The target was a thioredoxin domain-containing protein from Bdelloidea, with the sequence: MTTDVASLAQFNNIQANVSPKTELIVLFFFDRRHEDCERIERYVNLWSEDDDYINRVLIIKCNKQSCNPDIFEKYNVKAIPIFLFIKNNKQVAPPSTESVDKIEAIINGLLGIEN

The starting design was a 94-residue minibinder: SLSPEEKAAKLAKWKRLANQLLAKIKKEIDLDDPELRENIANIKEVIAEEGSEKEKVNRRIDVIFDTAEHIKENHPEAFKKLYKLFKPVLFVPA

The site comprised a helical face of the target from Arg39 to Glu49, the loop containing Asp50, and a second helix bearing Val100, Asp101 and Glu104. Helix 3 of the binder faced the target's Arg39 and Arg42, while helix 4 and the following loop covered Tyr43, Leu46 and the acidic residues nearby. All structures and outcomes were computed, and no affinity was measured. Each variant was compared with the best design so far, termed the reference.

The first variant combined D62P, D66E and L90W. Asp62 had formed salt bridges with target Arg39 and Arg42, Asp66 had paired with Arg42, and Leu90 had met Tyr43 through its side chain and a backbone hydrogen bond. The changes made for a far worse predicted binder, with no reliable placement on the target. Proline probably disturbed helix 3 as well as removing a charge, although the three effects could not be separated.

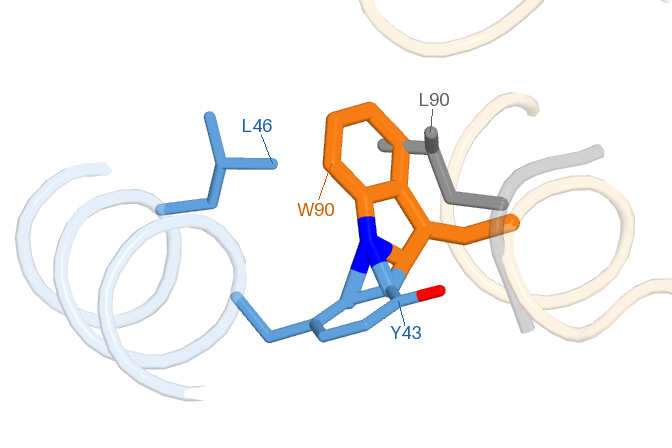
L90W beside Tyr43 and Leu46, with the old side chain gray, the new one orange and target residues blue. The close-ups each come from a single predicted structure, whose polar contacts are dashed; the description keeps to bonds found in a majority of the models.

P4E altered a helix 1 position away from the interface, and was paired with F91Y, where the loop phenylalanine had rested against target Tyr43, Val100 and Glu104. The pair was predicted to help binding and was carried forward. Tyr91 lay against Tyr43, Asp101 and Glu104 and hydrogen-bonded to Trp47 and Glu104. Since Glu4 made no lasting contact, the added hydroxyl was the likelier cause, though it was not tested alone.

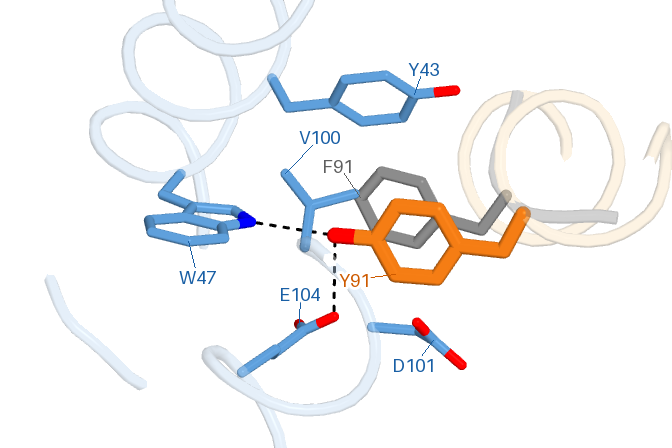
F91Y with target Tyr43, Trp47, Val100, Asp101 and Glu104.

Y83K and Y91K replaced that new tyrosine and Tyr83 of helix 4, which had touched target Leu46 and Glu49 and hydrogen-bonded to Asp50. The variant ranked alongside the reference in predicted binding and was not retained. Lys83 formed a salt bridge with Asp51 and a hydrogen bond to the Glu49 backbone, while Lys91 only grazed Asp101 and Glu104. Positive charge near this acidic surface may have offset the lost aromatic contacts.

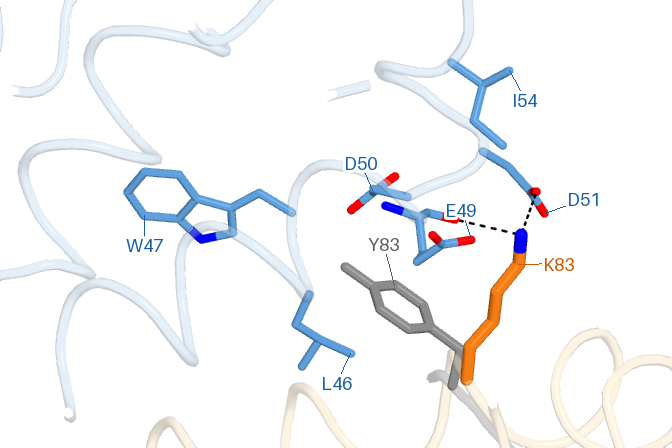
Y83K with target Leu46, Glu49, Asp50, Asp51 and neighbouring residues.

Y83I was then combined with K87D, which reversed the charge of a helix 4 lysine bridging target Asp50 and Glu104. The computed consequence for complex formation was a large loss, and no dependable pose emerged. Aspartate would be expected to repel both former partners, and isoleucine could not supply the hydrogen bond to Asp50.

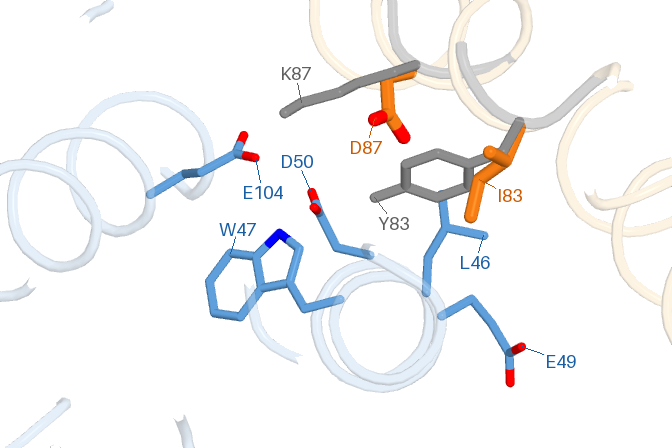
Y83I and K87D, laid onto the reference pose, with target Leu46, Trp47, Glu49, Asp50 and Glu104.

D62I, on its own, removed the carboxylate shared by target Arg39 and Arg42. It produced a much poorer binder in the prediction. Ile62 held no steady contact, and binder Asn58 also lost touch with Arg39. New contacts around target Leu46 did not compensate, suggesting that the arginines needed an acidic partner here.

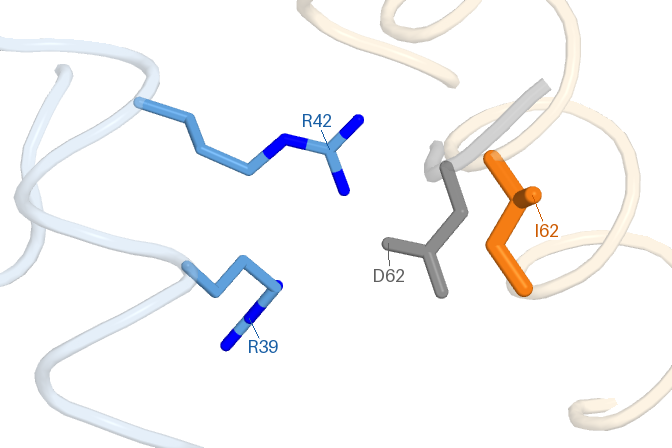
D62I with target Arg39 and Arg42.

D62N, F65Q and Y91S together affected the same aspartate, the helix 3 phenylalanine lying against target Arg42 and Tyr43, and the tyrosine that reached Trp47 and Glu104. Modelled binding suffered severely, and the variant could not be placed with confidence. Losing a charge and two aromatic rings at once probably left too little to hold the complex together.

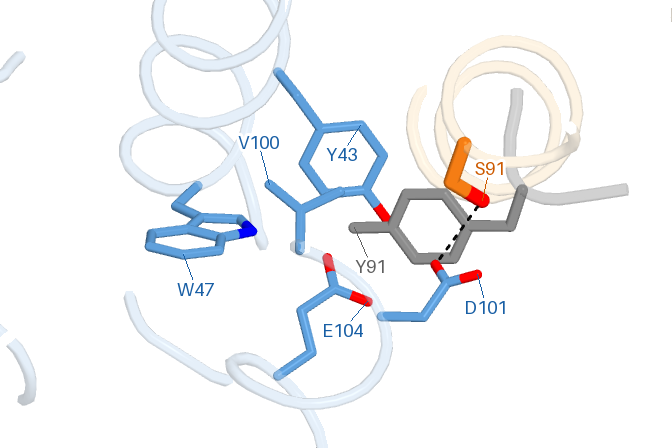
Y91S with target Tyr43, Trp47, Val100, Asp101 and Glu104.

D66E and E69D exchanged the lengths of two helix 3 acids, both salt-bridged to target Arg42. This variant fell far below the reference as a predicted binder. Neither new residue kept a stable contact. Because charge was conserved, the result implied that the reach of at least one carboxylate mattered.

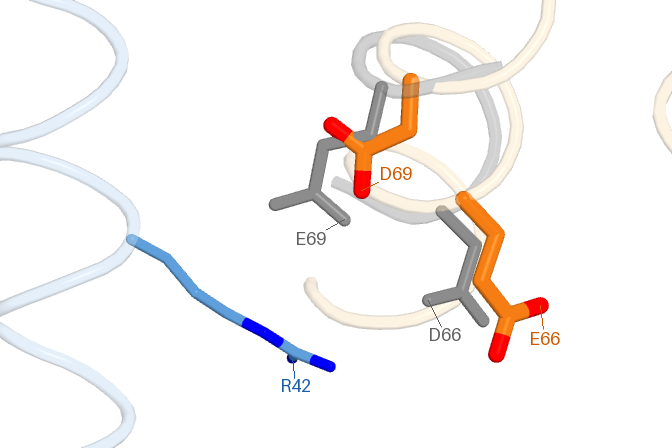
D66E and E69D with target Arg42.

K87A truncated the lysine that paired with target Asp50 and Glu104. The predicted effect on complex formation was a large loss. Ala87 merely brushed Tyr43, and the links from binder Tyr83 to Asp50 and binder Lys72 to Glu49 also disappeared. As with K87D, the loss was consistent with a need for positive charge here, and this time no other substitution confounded it.

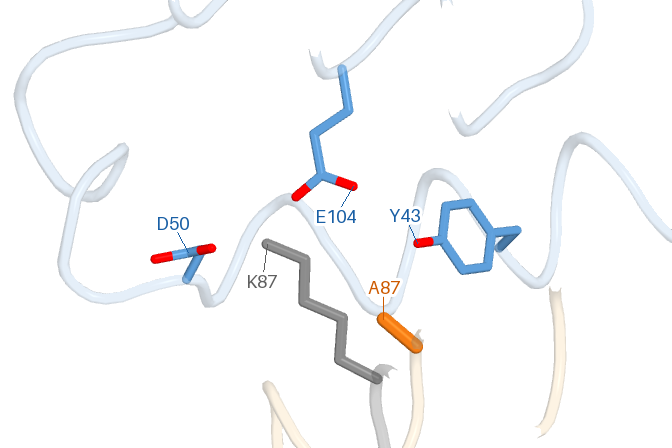
K87A with target Tyr43, Asp50 and Glu104.

D66Q, Y83R and Y91A replaced an acidic partner of target Arg42 and the tyrosines that hydrogen-bonded to Asp50 and to Trp47 and Glu104. They made for a far weaker predicted binder. Arg83 formed a salt bridge with Asp50 and touched Trp47, but Gln66 scarcely reached Arg42, Ala91 retained only Tyr43, and binder Leu90 lost its backbone hydrogen bond. These losses presumably outweighed the new ion pair.

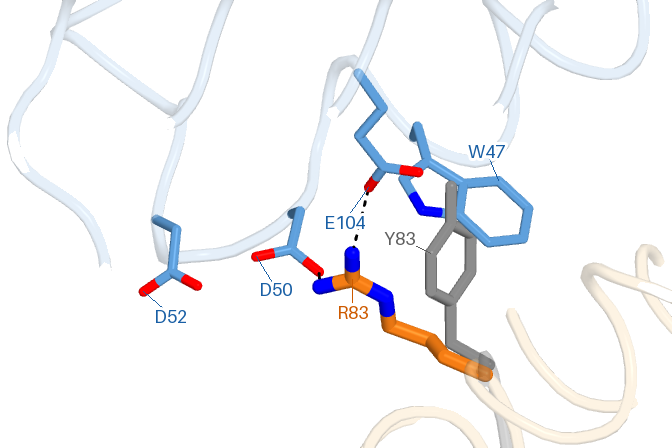
Y83R with target Trp47, Asp50, Asp52 and Glu104, the old binder laid onto the new pose.

S1N, I29L and A68F changed two loop residues and a helix 3 alanine, none in regular contact with the target. The combination improved modelled binding and became the reference. Phe68 settled against target Leu46, as did binder Leu90, while Asn1 and Leu29 stayed clear of the interface. Fuller burial of Leu46 was the most plausible explanation, although A68F was not isolated.

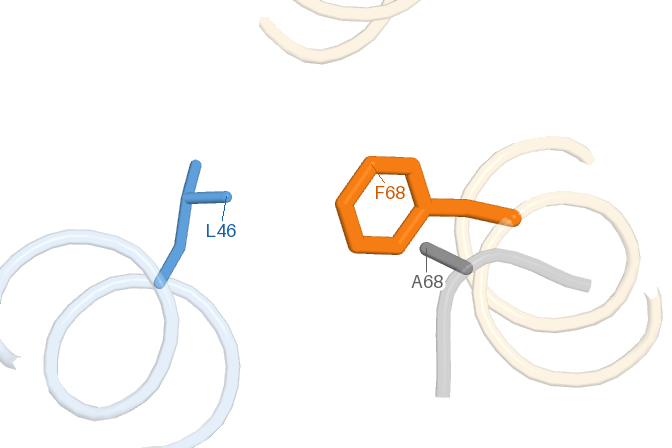
A68F with target Leu46.

I61L rearranged a helix 3 side chain that had lain against target Arg39 and Tyr43. The variant ranked below the reference in predicted binding. Leu61 made only glancing contact with either residue, though binder Asn58 gained a hydrogen bond to Arg39. The beta-branched shape of isoleucine apparently fitted this space better.

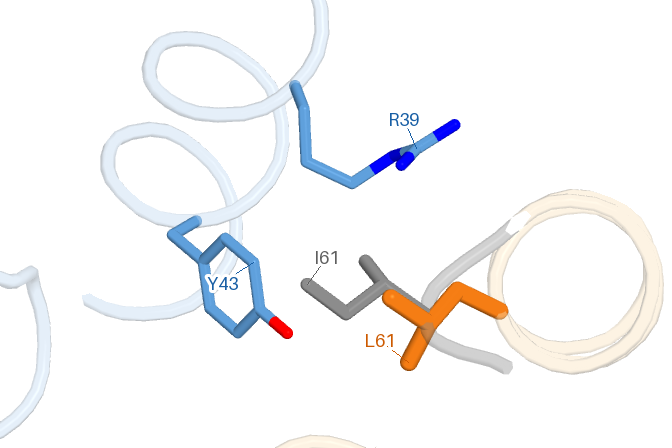
I61L with target Arg39 and Tyr43.

F65G and D66W replaced adjacent residues, the first touching target Arg42 and Tyr43 and the second salt-bridged to Arg42. The computed result was a large loss, with no credible arrangement of the complex. Glycine probably left a cavity and loosened the helix, while tryptophan put bulk where a charge had been.

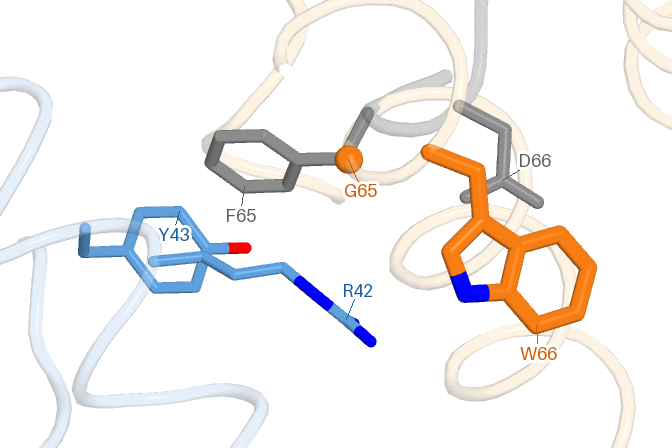
F65G and D66W with target Arg42 and Tyr43.

K54E, D62N and H70Y all lay in helix 3. Lys54 had paired with target Asp36, Asp62 had bridged Arg39 and Arg42 while sitting near the like-charged Glu35, and His70 had no steady partner. The variant was predicted to bind less well. Glu54 and Tyr70 made no lasting contact, and Asn62 hardly engaged the arginines. Any relief of repulsion from Glu35 seemingly failed to repay the lost salt bridges.

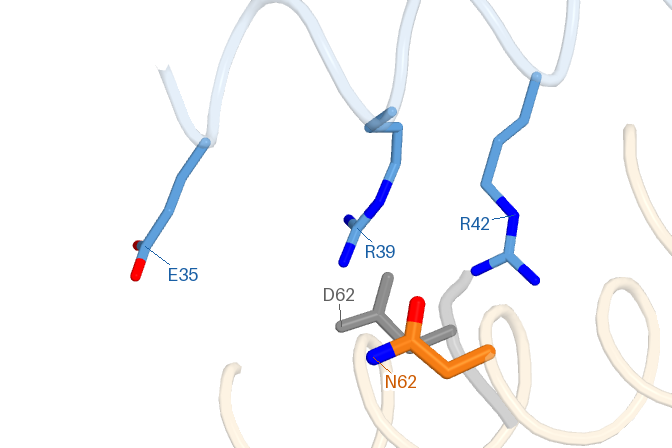
D62N with target Glu35, Arg39 and Arg42.

F65V shrank the side chain resting against target Arg42 and Tyr43. Predicted binding was about level with the reference, which stayed in place. Val65 kept both contacts, and binder Phe79 and Leu90 gained contacts with Leu46 and Tyr43 respectively, while binder Lys72 lost its salt bridge to Glu49. An aromatic ring therefore appeared dispensable here.

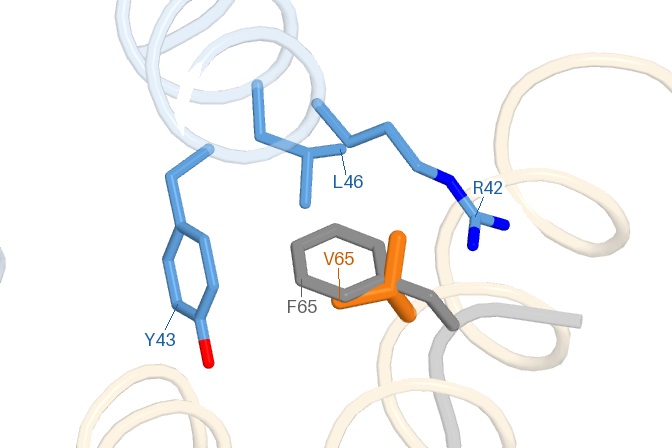
F65V with target Arg42, Tyr43 and Leu46.

K72R exchanged the helix 3 lysine paired with target Glu49 for another basic residue. It made essentially no difference to modelled complex formation and was not carried forward. Arg72 formed the same salt bridge, suggesting that either cation served.

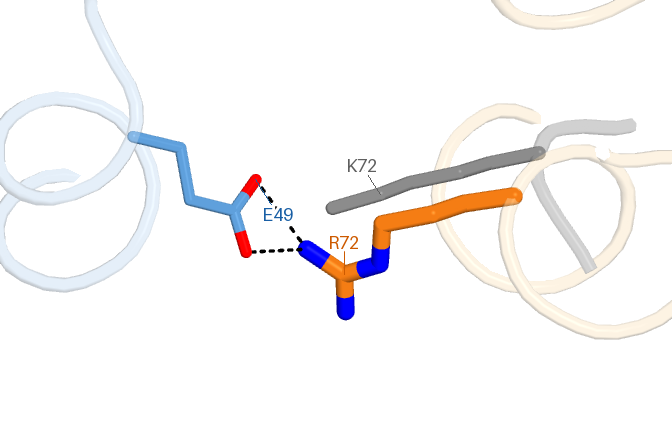
K72R with target Glu49.

F65I, K72Q and Y91V altered the residues facing, respectively, target Arg42 and Tyr43, Glu49, and the patch around Trp47 and Glu104. The result was a far worse predicted binder. Ile65 kept only Arg42, Gln72 touched Glu49 without an ion pair, and Val91 reached only Asp101. Binder Asp62 also lost its bridge to Arg42, and Ile61 and the Leu90 backbone lost their links to Tyr43. The damage was too widespread to assign to one substitution.

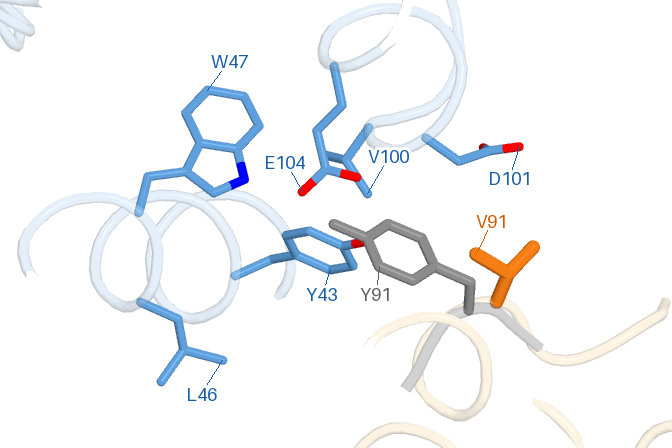
Y91V with target Tyr43, Leu46, Trp47, Val100, Asp101 and Glu104.

F65L placed leucine where phenylalanine had met target Arg42 and Tyr43. It was predicted to help binding and was retained. Leu65 preserved both contacts, and the shifts seen with valine at binder Phe79, Leu90 and Lys72 recurred. In addition, binder Lys87 gained a salt bridge with target Asp52. Leucine may have allowed closer seating than phenylalanine while suiting the helix better than valine.

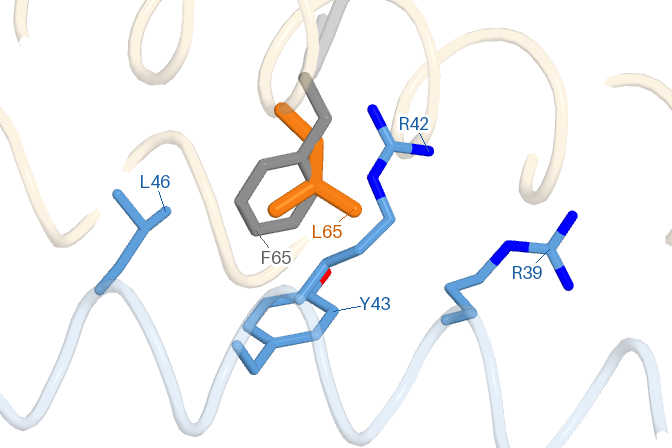
F65L with target Arg39, Arg42, Tyr43 and Leu46.

This variant was the best overall, with a confidently modelled interface and far better predicted binding than the starting design. It carried S1N, P4E, I29L, F65L, A68F and F91Y, giving the sequence: NLSEEEKAAKLAKWKRLANQLLAKIKKELDLDDPELRENIANIKEVIAEEGSEKEKVNRRIDVILDTFEHIKENHPEAFKKLYKLFKPVLYVPA

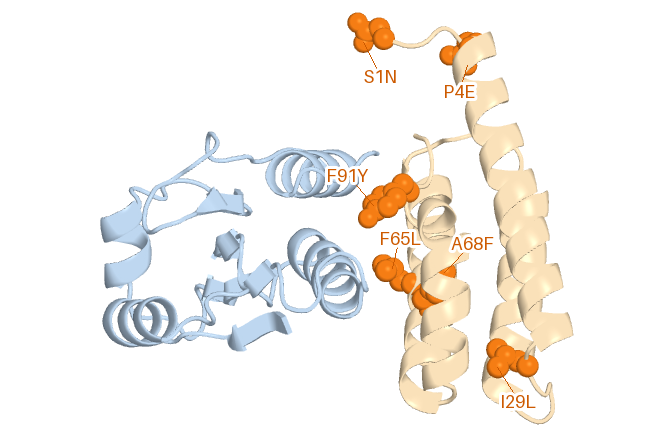
The final complex, with the target pale blue, the binder pale orange and side chains that differ from the start as orange spheres.

Taken together, the predictions favored a nonpolar centre flanked by complementary charges. Target Arg39 and Arg42 were best met by binder Asp62, Asp66 and Glu69, and the acidic loop around Asp50 by Lys87. Between them, target Tyr43 and Leu46 were best covered by Ile61, Leu65, Phe68 and Leu90, supported by Phe79 and Tyr83. Tyrosine was the preferred residue at binder position 91, where it hydrogen-bonded to Trp47 and Glu104, although lysines at 83 and 91 together were tolerated and position 72 accepted lysine or arginine. The predictions argued against neutralising Asp62 or Lys87, swapping the lengths of the acids at 66 and 69, and placing leucine at 61. Proline or glycine in helix 3 and small residues at 91 also appeared unfavorable, though these were seen only alongside other substitutions.